How does a small protein hold on to a surface that is greasy down the middle and charged at the edges? The site on this target, a bacterial phosphohydrolase, is built mostly from helices. Its oily side chains need to be covered by oily partners, while nearby positive and negative groups need opposite charges, or at least no clash. The binder is an 80-residue minibinder.

Target sequence: MGDSLTGLIVATTLVLPSKKLIDVDSPMVLRRFGERSFAKGTRRENIQMCQEKIGLSLEEFVRISLESMQKISNDLGL

Every structure and every outcome below is a structure prediction model's reading of the interface; nothing here has been measured in a laboratory.

Starting binder sequence: SEEEGDEEKEEKIFEIILAFVEKAENTEDEEEIEEAMEKAAEELAKIIGISKEKLKKILKKLKDFLSYLIDLVIENAAKS

This is the structural model for those sequences.
Amino acid sequence: MGDSLTGLIVATTLVLPSKKLIDVDSPMVLRRFGERSFAKGTRRENIQMCQEKIGLSLEEFVRISLESMQKISNDLGL
Amino acid sequence: SEEEGDEEKEEKIFEIILAFVEKAENTEDEEEIEEAMEKAAEELAKIIGISKEKLKKILKKLKDFLSYLIDLVIENAAKS
Repeated sequence: MGDSLTGLIVATTLVLPSKKLIDVDSPMVLRRFGERSFAKGTRRENIQMCQEKIGLSLEEFVRISLESMQKISNDLGL
Repeated sequence: SEEEGDEEKEEKIFEIILAFVEKAENTEDEEEIEEAMEKAAEELAKIIGISKEKLKKILKKLKDFLSYLIDLVIENAAKS
């Protein structure tokens, strides 16, 4: 479940003209998450997992995940 | 032409990367993951214009990073 978010953040970066992870923000990722998760039917499972296992809202999960990836953007090559 | 083709390209990029992540998450066979990584990198290279080798490095880091990110989020949540 968190694995899909990591991939979504990478895909969001690669569609940017700059292709830089630092230029991605949380609203951008949340918008893409809603589009992909709704179409695949995984949105309910991801939200439920965030609340049950981590105690975070989806927005907080996205924000923390994005910030964590941005801290290691050089290691990711983004 | 700039805007019409871009949306279709973007959707394809999301589809390829998310399909790779789903396979890497649900499969522990390293050969299947490597084949999926190779195929994804080849398809992305055609769309983005970044070399297949560079894209394979990104996808490999994405795969290796998956469990690390989950651990980081859990750790950061425990601090808040």

The binder brings two long helices to the site. Helix 1 lies near the target's Gly7, Leu8, Val10, Ala11 and Val15, with target Arg32 and Arg36 at the edge. Helix 3 covers target Phe61, Met69, Ile72 and Leu76. Each round replaces one or more binder residues in the baseline, meaning the best design so far.

What happens when three helix positions change together, with Glu15Asp on helix 1 and Lys61Ala and Ile74Met on helix 3? Before the change, Lys61 rests against target Leu76, while Glu15 and Ile74 have no steady target contact. The predicted effect is positive, and this trio becomes the baseline. Asp15 now forms a salt bridge with target Arg36, Ala61 keeps Leu76, and Met74 reaches target Ile54. The new charge pair and oily contact probably help, but the credit belongs to the three together.

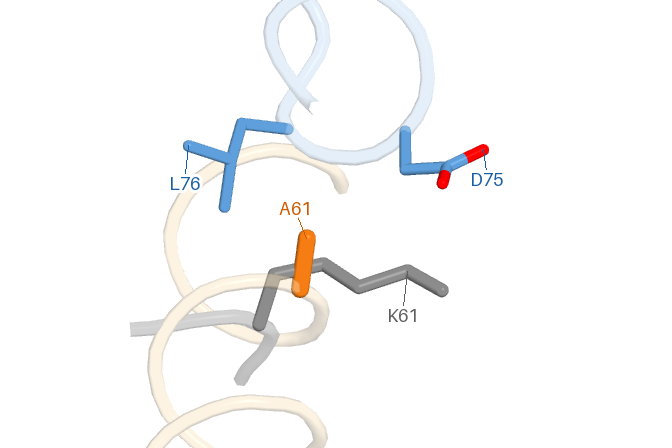
Lys61Ala, with the old side chain in gray, the new one in orange, and target Asp75 and Leu76 in blue. In every panel, a dashed line is a polar contact in that particular model; the text counts only contacts that most of the models share.

Does helix 1 tolerate two trimmed side chains, Leu18Val and Glu22Asp? Leu18 covers target Gly7, Leu8 and Arg36; Glu22 has no steady contact. The pair ranks lower, so the baseline stays. Val18 keeps only a faint touch on Leu8, and Asp22 still contacts nothing. A smaller side chain at 18 probably leaves oily surface uncovered.

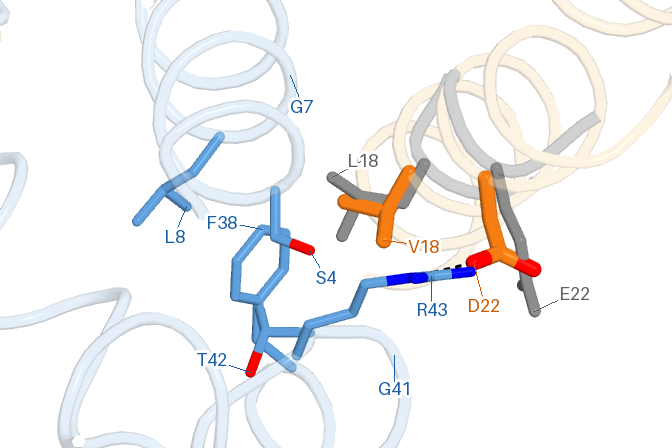
Leu18Val and Glu22Asp, near target Ser4, Gly7 and Leu8.

Must position 17, in the middle of helix 1, be fully oily? Ile17Thr tests this alone, where Ile17 packs against target Gly7, Val10 and Ala11. Computed binding is about level, and the baseline stays. Thr17 gives up Gly7 but keeps the other two, while binder Ile13 and Leu55 both gain contact with target Leu14. Those gains may offset the smaller, more polar side chain.

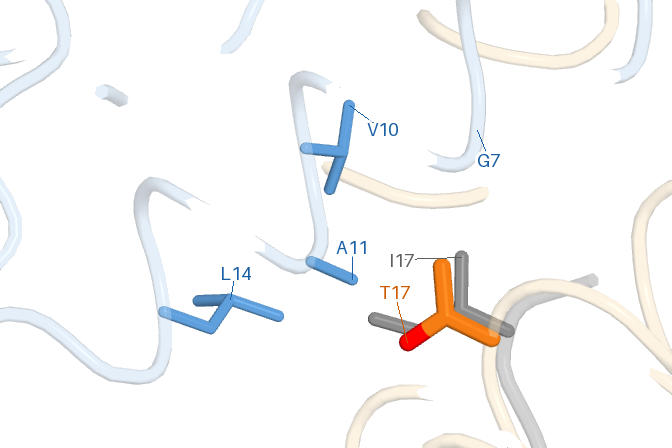
Ile17Thr, beside target Gly7, Val10, Ala11 and Leu14.

What if polar or charged groups enter at three places: Ile13Lys and Glu25Gln on helix 1, and Leu69Glu on helix 3? Ile13 packs on target Val15, Leu69 on target Thr6 and Ile72, and Glu25 on target Asp3, despite their like charges. The trio ranks far worse, and the baseline stays. The model no longer settles on a reliable arrangement, so there are no new contacts to interpret. Putting charge at two oily positions is a likely cause, though the round cannot separate the three.

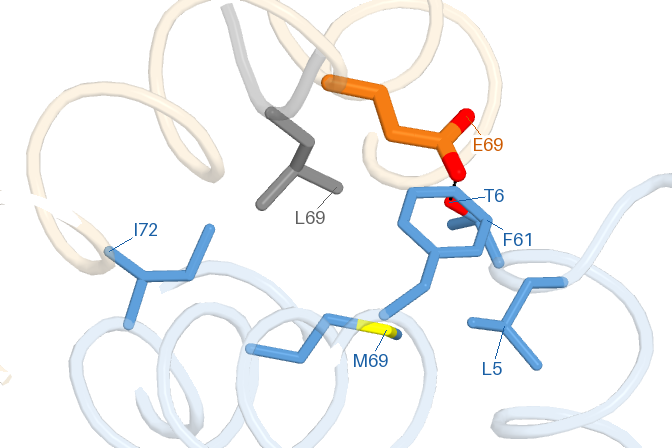
Leu69Glu, with target Thr6, Phe61, Met69 and Ile72 nearby.

And Glu22Asp on its own? This helix 1 residue touches nothing steadily on the target. The predicted effect is neutral, and the baseline stays. Asp22 is equally free of contact, as expected for a small change that keeps the charge. Set beside the earlier pair, this result points to Leu18Val as the source of that drop.

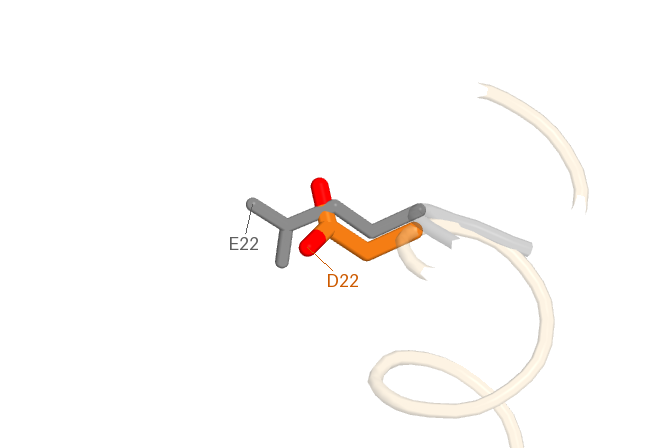
Glu22Asp, with no target residue close enough to be drawn.

Can an aromatic residue on helix 3 give way to a positive one? In Tyr68Arg, the old Tyr68 packs on target Ile72. The variant ranks level with the baseline, which stays. Arg68 has no steady contact, and binder Leu69 loses Thr6 and Ile72, but binder Phe65 picks up target Thr6 and Met69. The exchange of contacts may explain why little changes overall.

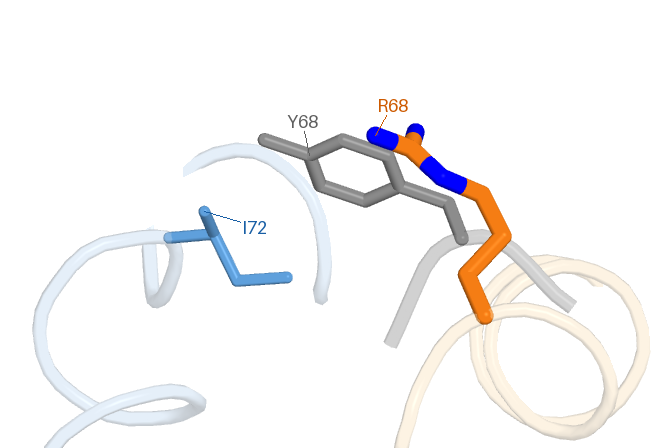
Tyr68Arg, with target Ile72.

How does the site respond to Ile50Lys in a loop, with Lys54Arg and Leu62Ala on helix 3? Ile50 has no steady contact in this baseline, Lys54 just reaches target Gly77, and Leu62 packs on target Thr6 and Val10. This time computed binding goes down, and the baseline stays. Lys50 lies against target Leu14 and Lys19, Arg54 is little changed, and Ala62 only grazes its old partners. Lost bulk at 62 is a plausible reason, but the replacements were not tested apart.

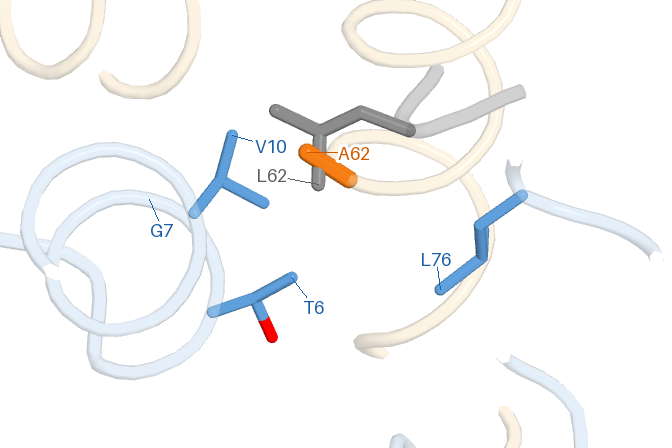
Leu62Ala, beside target Thr6, Gly7, Val10 and Leu76.

What do three more polar side chains do: Glu25Asn on helix 1, with Leu55Asn and Leu72His on helix 3? Glu25 sits on target Asp3, Leu55 lightly meets target Leu14, and Leu72 packs on target Ser68. The predicted effect is strongly negative, and the baseline stays. Again the model finds no dependable pose, so contacts cannot be compared. Less oily character at 55 and 72 may contribute.

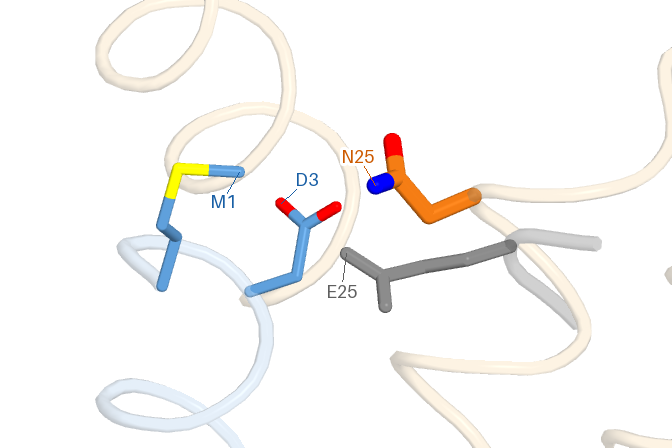
Glu25Asn, laid onto the earlier design's pose, near target Met1 and Asp3.

Is a neutral side chain preferable beside target Asp3? Glu25Gln removes the like charge there, and Leu55Gly comes with it, deleting a side chain that lightly meets target Leu14. The pair ranks worse, leaving the baseline in place. Gln25 still packs on Asp3, but Gly55 touches nothing. Along helix 1, Glu11 loses its salt bridge with target Arg36 and Ile13 loses target Val15. The missing side chain at 55 may matter, yet neither replacement is isolated.

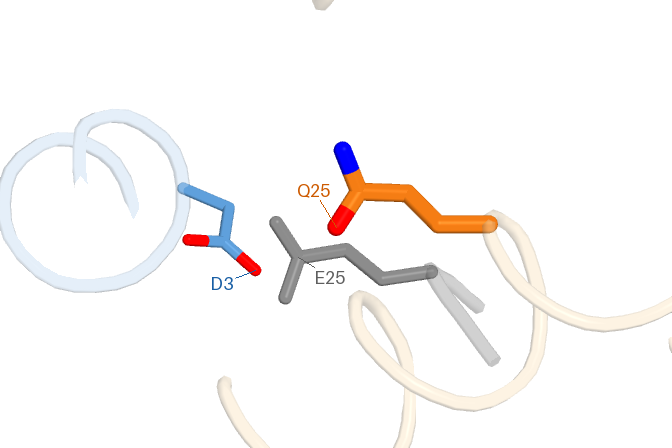
Glu25Gln, next to target Asp3.

What follows from Phe65Asn and Asn76Arg on helix 3? Phe65 packs on target Asp75, and Asn76 hydrogen-bonds to target Ser68. Computed binding goes up, and the pair joins the baseline. Asn65 now packs on target Ile72. Arg76 keeps the Ser68 hydrogen bond, packs on target Ile64 and forms a salt bridge with target Glu67, although target Arg63 and Lys71 are close by with the same charge. The attraction to Glu67 is a likely benefit, but the gain belongs to the pair.

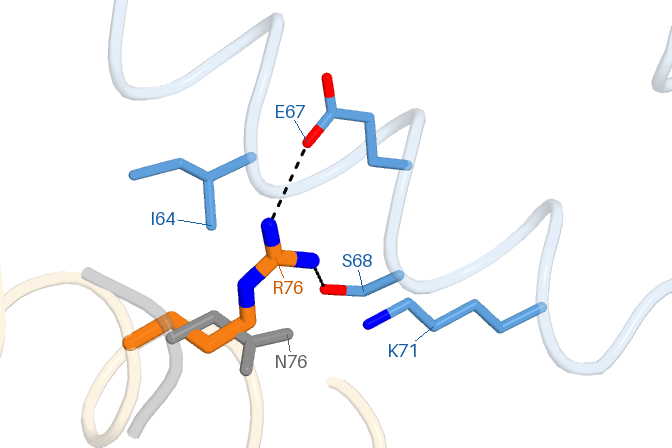
Asn76Arg, with target Ile64, Glu67, Ser68 and Lys71.

Can the charge at 15 be reversed while an oily neighbor changes shape? Asp15Lys replaces the partner of target Arg36, and Ile58Met alters a helix 3 side chain that packs on target Leu78. The double replacement ranks lower, so the baseline stays. Lys15 has no steady contact, while binder Glu10 takes up a salt bridge with Arg36. Met58 keeps Leu78 and adds target Val10. Since Met58 loses nothing, placing positive charge near Arg36 is the likelier problem, though that is not isolated.

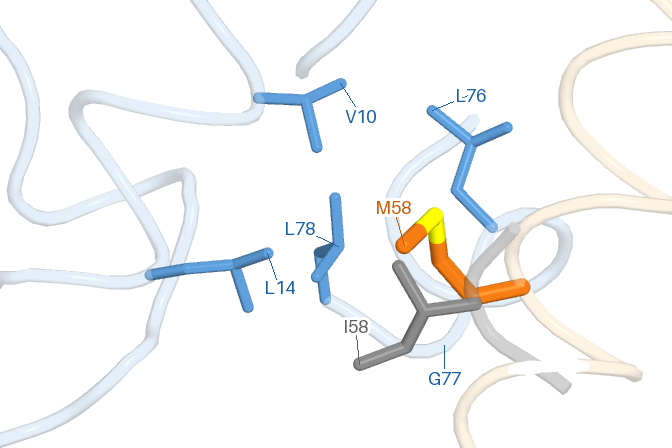
Ile58Met, with target Val10, Leu14, Leu76, Gly77 and Leu78.

Would leucine serve at both Phe14Leu on helix 1 and Ala61Leu on helix 3? Phe14 covers target Leu8, Ala11, Thr12, Val15, Arg32 and Arg36; Ala61 rests on target Leu76. The predicted effect is strongly negative, and the baseline stays. Leu14 keeps Leu8 and Arg36 and adds Gly7, but loses the other four. Leu61 holds Leu76 and adds Asp75. The smaller, non-aromatic side chain at 14 probably covers too little, though Leu61 may share the blame.

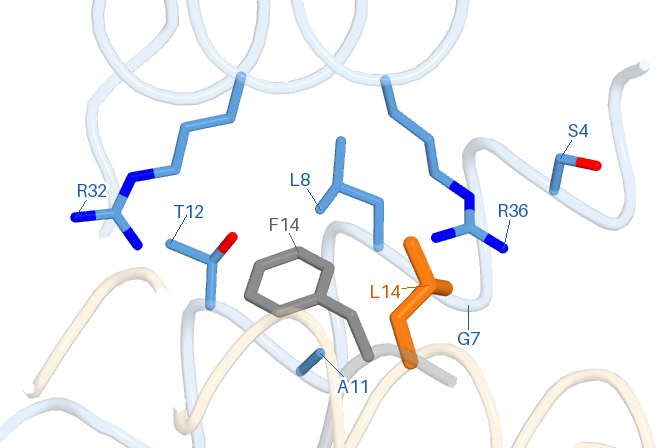
Phe14Leu, among target Leu8, Ala11, Thr12, Arg32 and Arg36.

What does a negative charge do in the middle of helix 1? Ile17Asp replaces a side chain packed on target Gly7, Val10 and Ala11. Arg76Lys accompanies it, where Arg76 packs on target Ile64, pairs with target Glu67 and hydrogen-bonds to target Ser68. Together they rank worse, and the baseline stays. Asp17 retains only Val10; Lys76 keeps Ile64 and the Glu67 salt bridge but not the hydrogen bond. Charge in an oily spot is a reasonable suspect, especially as threonine there is roughly neutral, but Lys76 is not cleared.

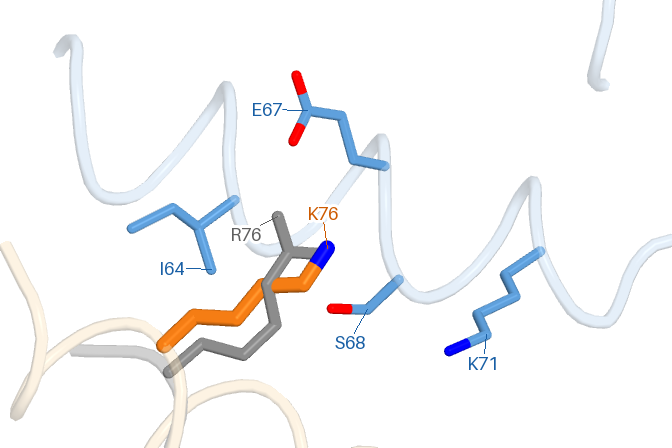
Arg76Lys, with target Ile64, Glu67, Ser68 and Lys71.

How does Phe14Leu fare with a different partner, Ile48Asp on helix 2? Phe14 again starts with its broad set of contacts from target Leu8 to Arg36, and Ile48 packs on target Leu14 and Lys19. The result is a lower rank, and the baseline is unchanged. Leu14 once more keeps only Leu8 and Arg36 from the old set, plus Gly7. Asp48 gains a salt bridge with Lys19 but loses the oily contact with the target's Leu14. The shared loss of coverage at binder position 14 is a likely factor in both rounds.

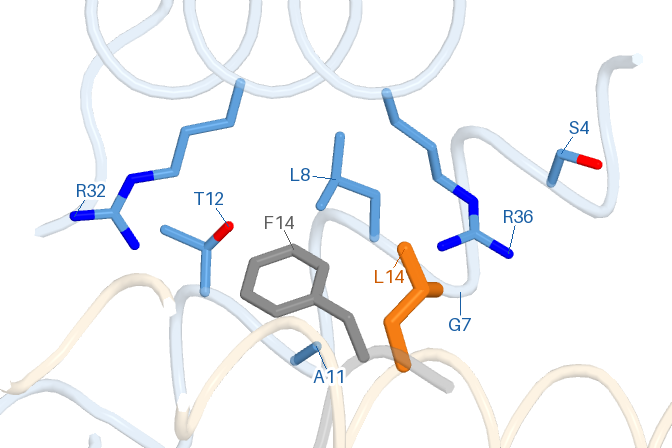
Phe14Leu, seen with target Gly7, Leu8, Ala11, Arg32 and Arg36.

What if Leu18Pro on helix 1 is joined by Tyr68Leu and Val73Ala on helix 3? Leu18 packs on target Ser4, Gly7, Leu8 and Arg36, Tyr68 on target Ile72, and Val73 on target Phe61, Ile64 and Ser65. Computed binding goes down, and the baseline stays. Pro18 and Leu68 only graze part of the old surface, and Ala73 is left with faint touches on Ile64, Ser65 and Ser68. Proline suits the middle of a helix poorly, and alanine is small, so either could hurt.

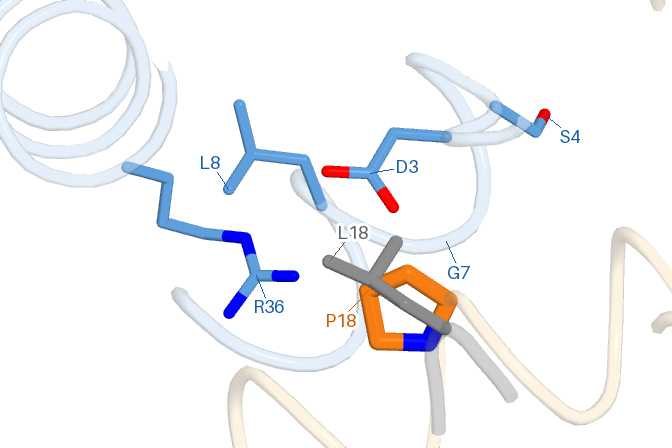
Leu18Pro, near target Asp3, Ser4, Gly7, Leu8 and Arg36.

Is there room for a slightly larger oily side chain at 73? Val73Ile is tested alone, starting from valine's contacts with target Phe61, Ile64 and Ser65. The variant ranks higher and becomes the baseline. Ile73 keeps Phe61 and Ser65 but not Ile64, and binder Leu62 and Leu66 both lose target Thr6. The contact changes don't explain the gain; the extra oily bulk may simply suit this surface.

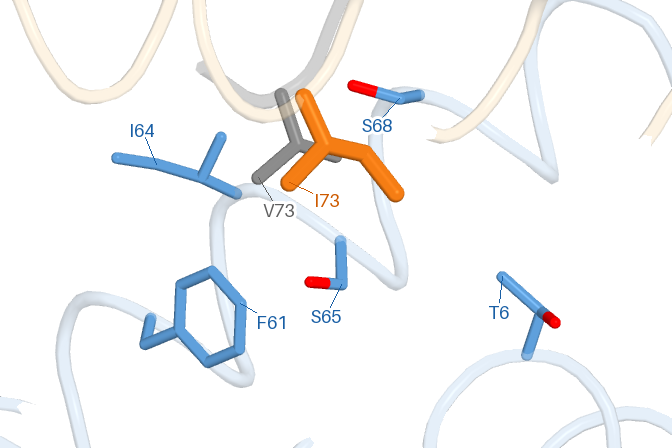
Val73Ile, with target Phe61, Ile64, Ser65 and Ser68.

Does helix 3 need a side chain at position 58? Ile58Gly removes the one that packs on target Leu78. On its own, this replacement ranks worse, and the baseline stays. Gly58 barely meets target Leu76. Binder Ile17, Asn65 and Leu69 gain contacts with target Leu14 or Leu76, but these apparently don't make up for the lost oily side chain.

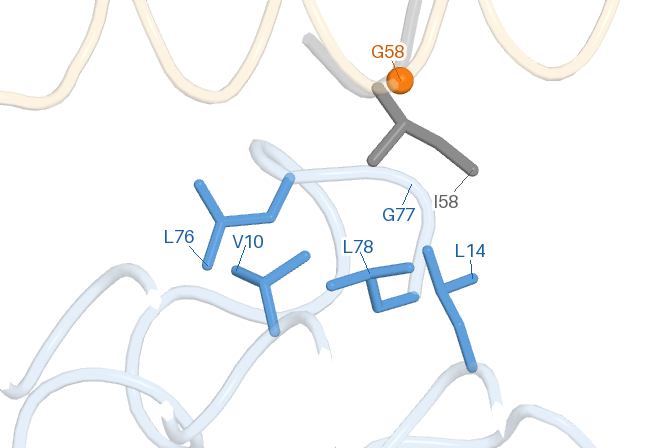
Ile58Gly, with target Val10, Leu14, Leu76 and Leu78.

Can two larger aromatic residues improve the cover on helix 3? Leu69Phe replaces a side chain packed on target Met69 and Ile72, and Ala77Tyr one that lightly meets target Ile54, Leu56 and Ile64. The pair ranks far lower, and the baseline stays. Phe69 keeps Met69 and adds Ser68 but loses Ile72; Tyr77 packs on Ile64 alone. Nearby, binder Leu72 loses Ser68. The added bulk may fit poorly, though which residue matters more is unknown.

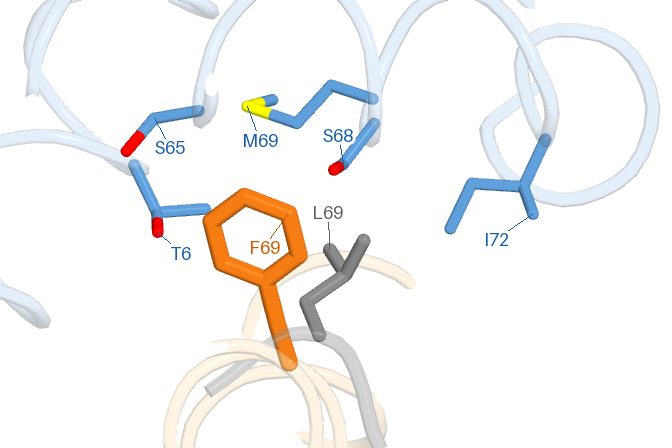
Leu69Phe, with target Ser65, Ser68, Met69 and Ile72.

Can oily contact stand in for charge at position 10? Glu10Met on helix 1 replaces a residue that packs on target Val15 and forms a salt bridge with target Arg32. Leu55Tyr on helix 3 enlarges one that lightly meets target Leu14. The predicted effect is strongly negative, so the baseline stands. Met10 still packs on Val15 and Arg32, and Tyr55 packs on Leu14, but the salt bridge is gone and binder Phe14 loses target Thr12 and Val15. Losing the charge opposite Arg32 is one likely cost, with Tyr55 as a possible second.

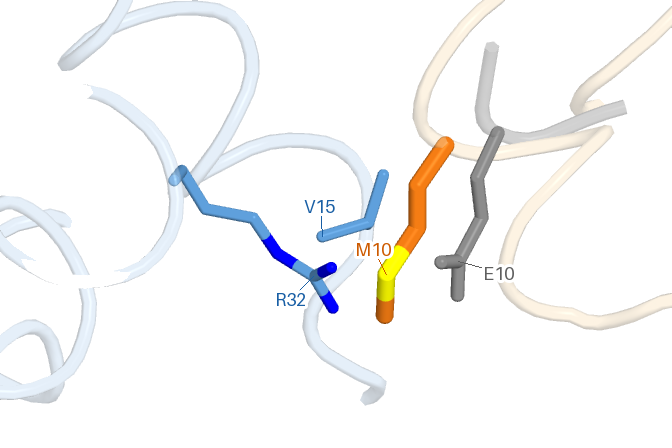
Glu10Met, beside target Val15 and Arg32.

The best design overall is therefore the one that gained Val73Ile, carrying Glu15Asp, Lys61Ala, Phe65Asn, Ile74Met and Asn76Arg as well. It ranks far better than the starting binder, and its modelled interface is confident. Whether it binds in reality is unknown.

Final binder sequence: SEEEGDEEKEEKIFDIILAFVEKAENTEDEEEIEEAMEKAAEELAKIIGISKEKLKKILKALKDNLSYLIDLIMERAAKS

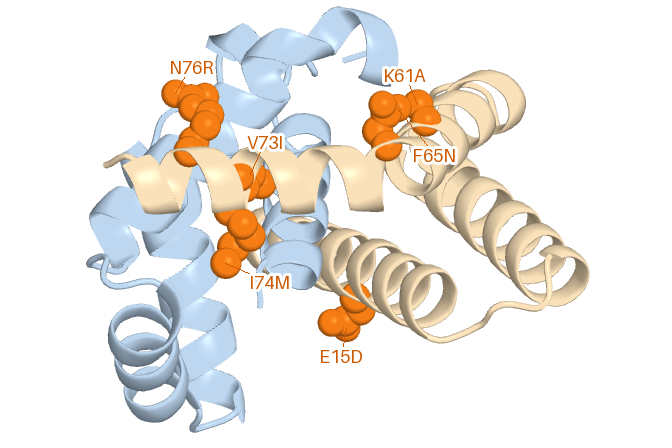
The whole final complex, target in pale blue and binder in pale orange, with the side chains that differ from the start as orange spheres.

What does this target want from a binder? On helix 1, the predictions favor a broad aromatic side chain at 14, since leucine appears in two losing rounds, and a full-sized leucine at 18, where the case against valine is fairly direct. Position 17 accepts threonine about as well as isoleucine, but aspartate there belongs to a losing pair. Negative charge at 10 and 15 suits target Arg32 and Arg36, though no round tests either position alone.

On helix 3, the predictions favor oily side chains at 58, 62, 69 and 73. The evidence is firmest at 58, where glycine alone costs rank, and at 73, where isoleucine alone beats valine. Glutamate and phenylalanine at 69 both sit in heavily losing groups, so neither charge nor extra bulk looks promising. Arginine at 76 offers a partner for target Glu67, with its credit shared with Asn65. Position 68 is forgiving, at least toward arginine.

The main things to avoid are charge placed against the oily center, small residues where bulk covers the surface, and positive charge facing the target's arginines. Removing the like charge at 25 near target Asp3 looks sensible on paper, yet it appears only in losing groups, so its own effect remains open. A new contact is no guarantee either: several lower-ranked designs gain some, so what a replacement gives up deserves equal attention.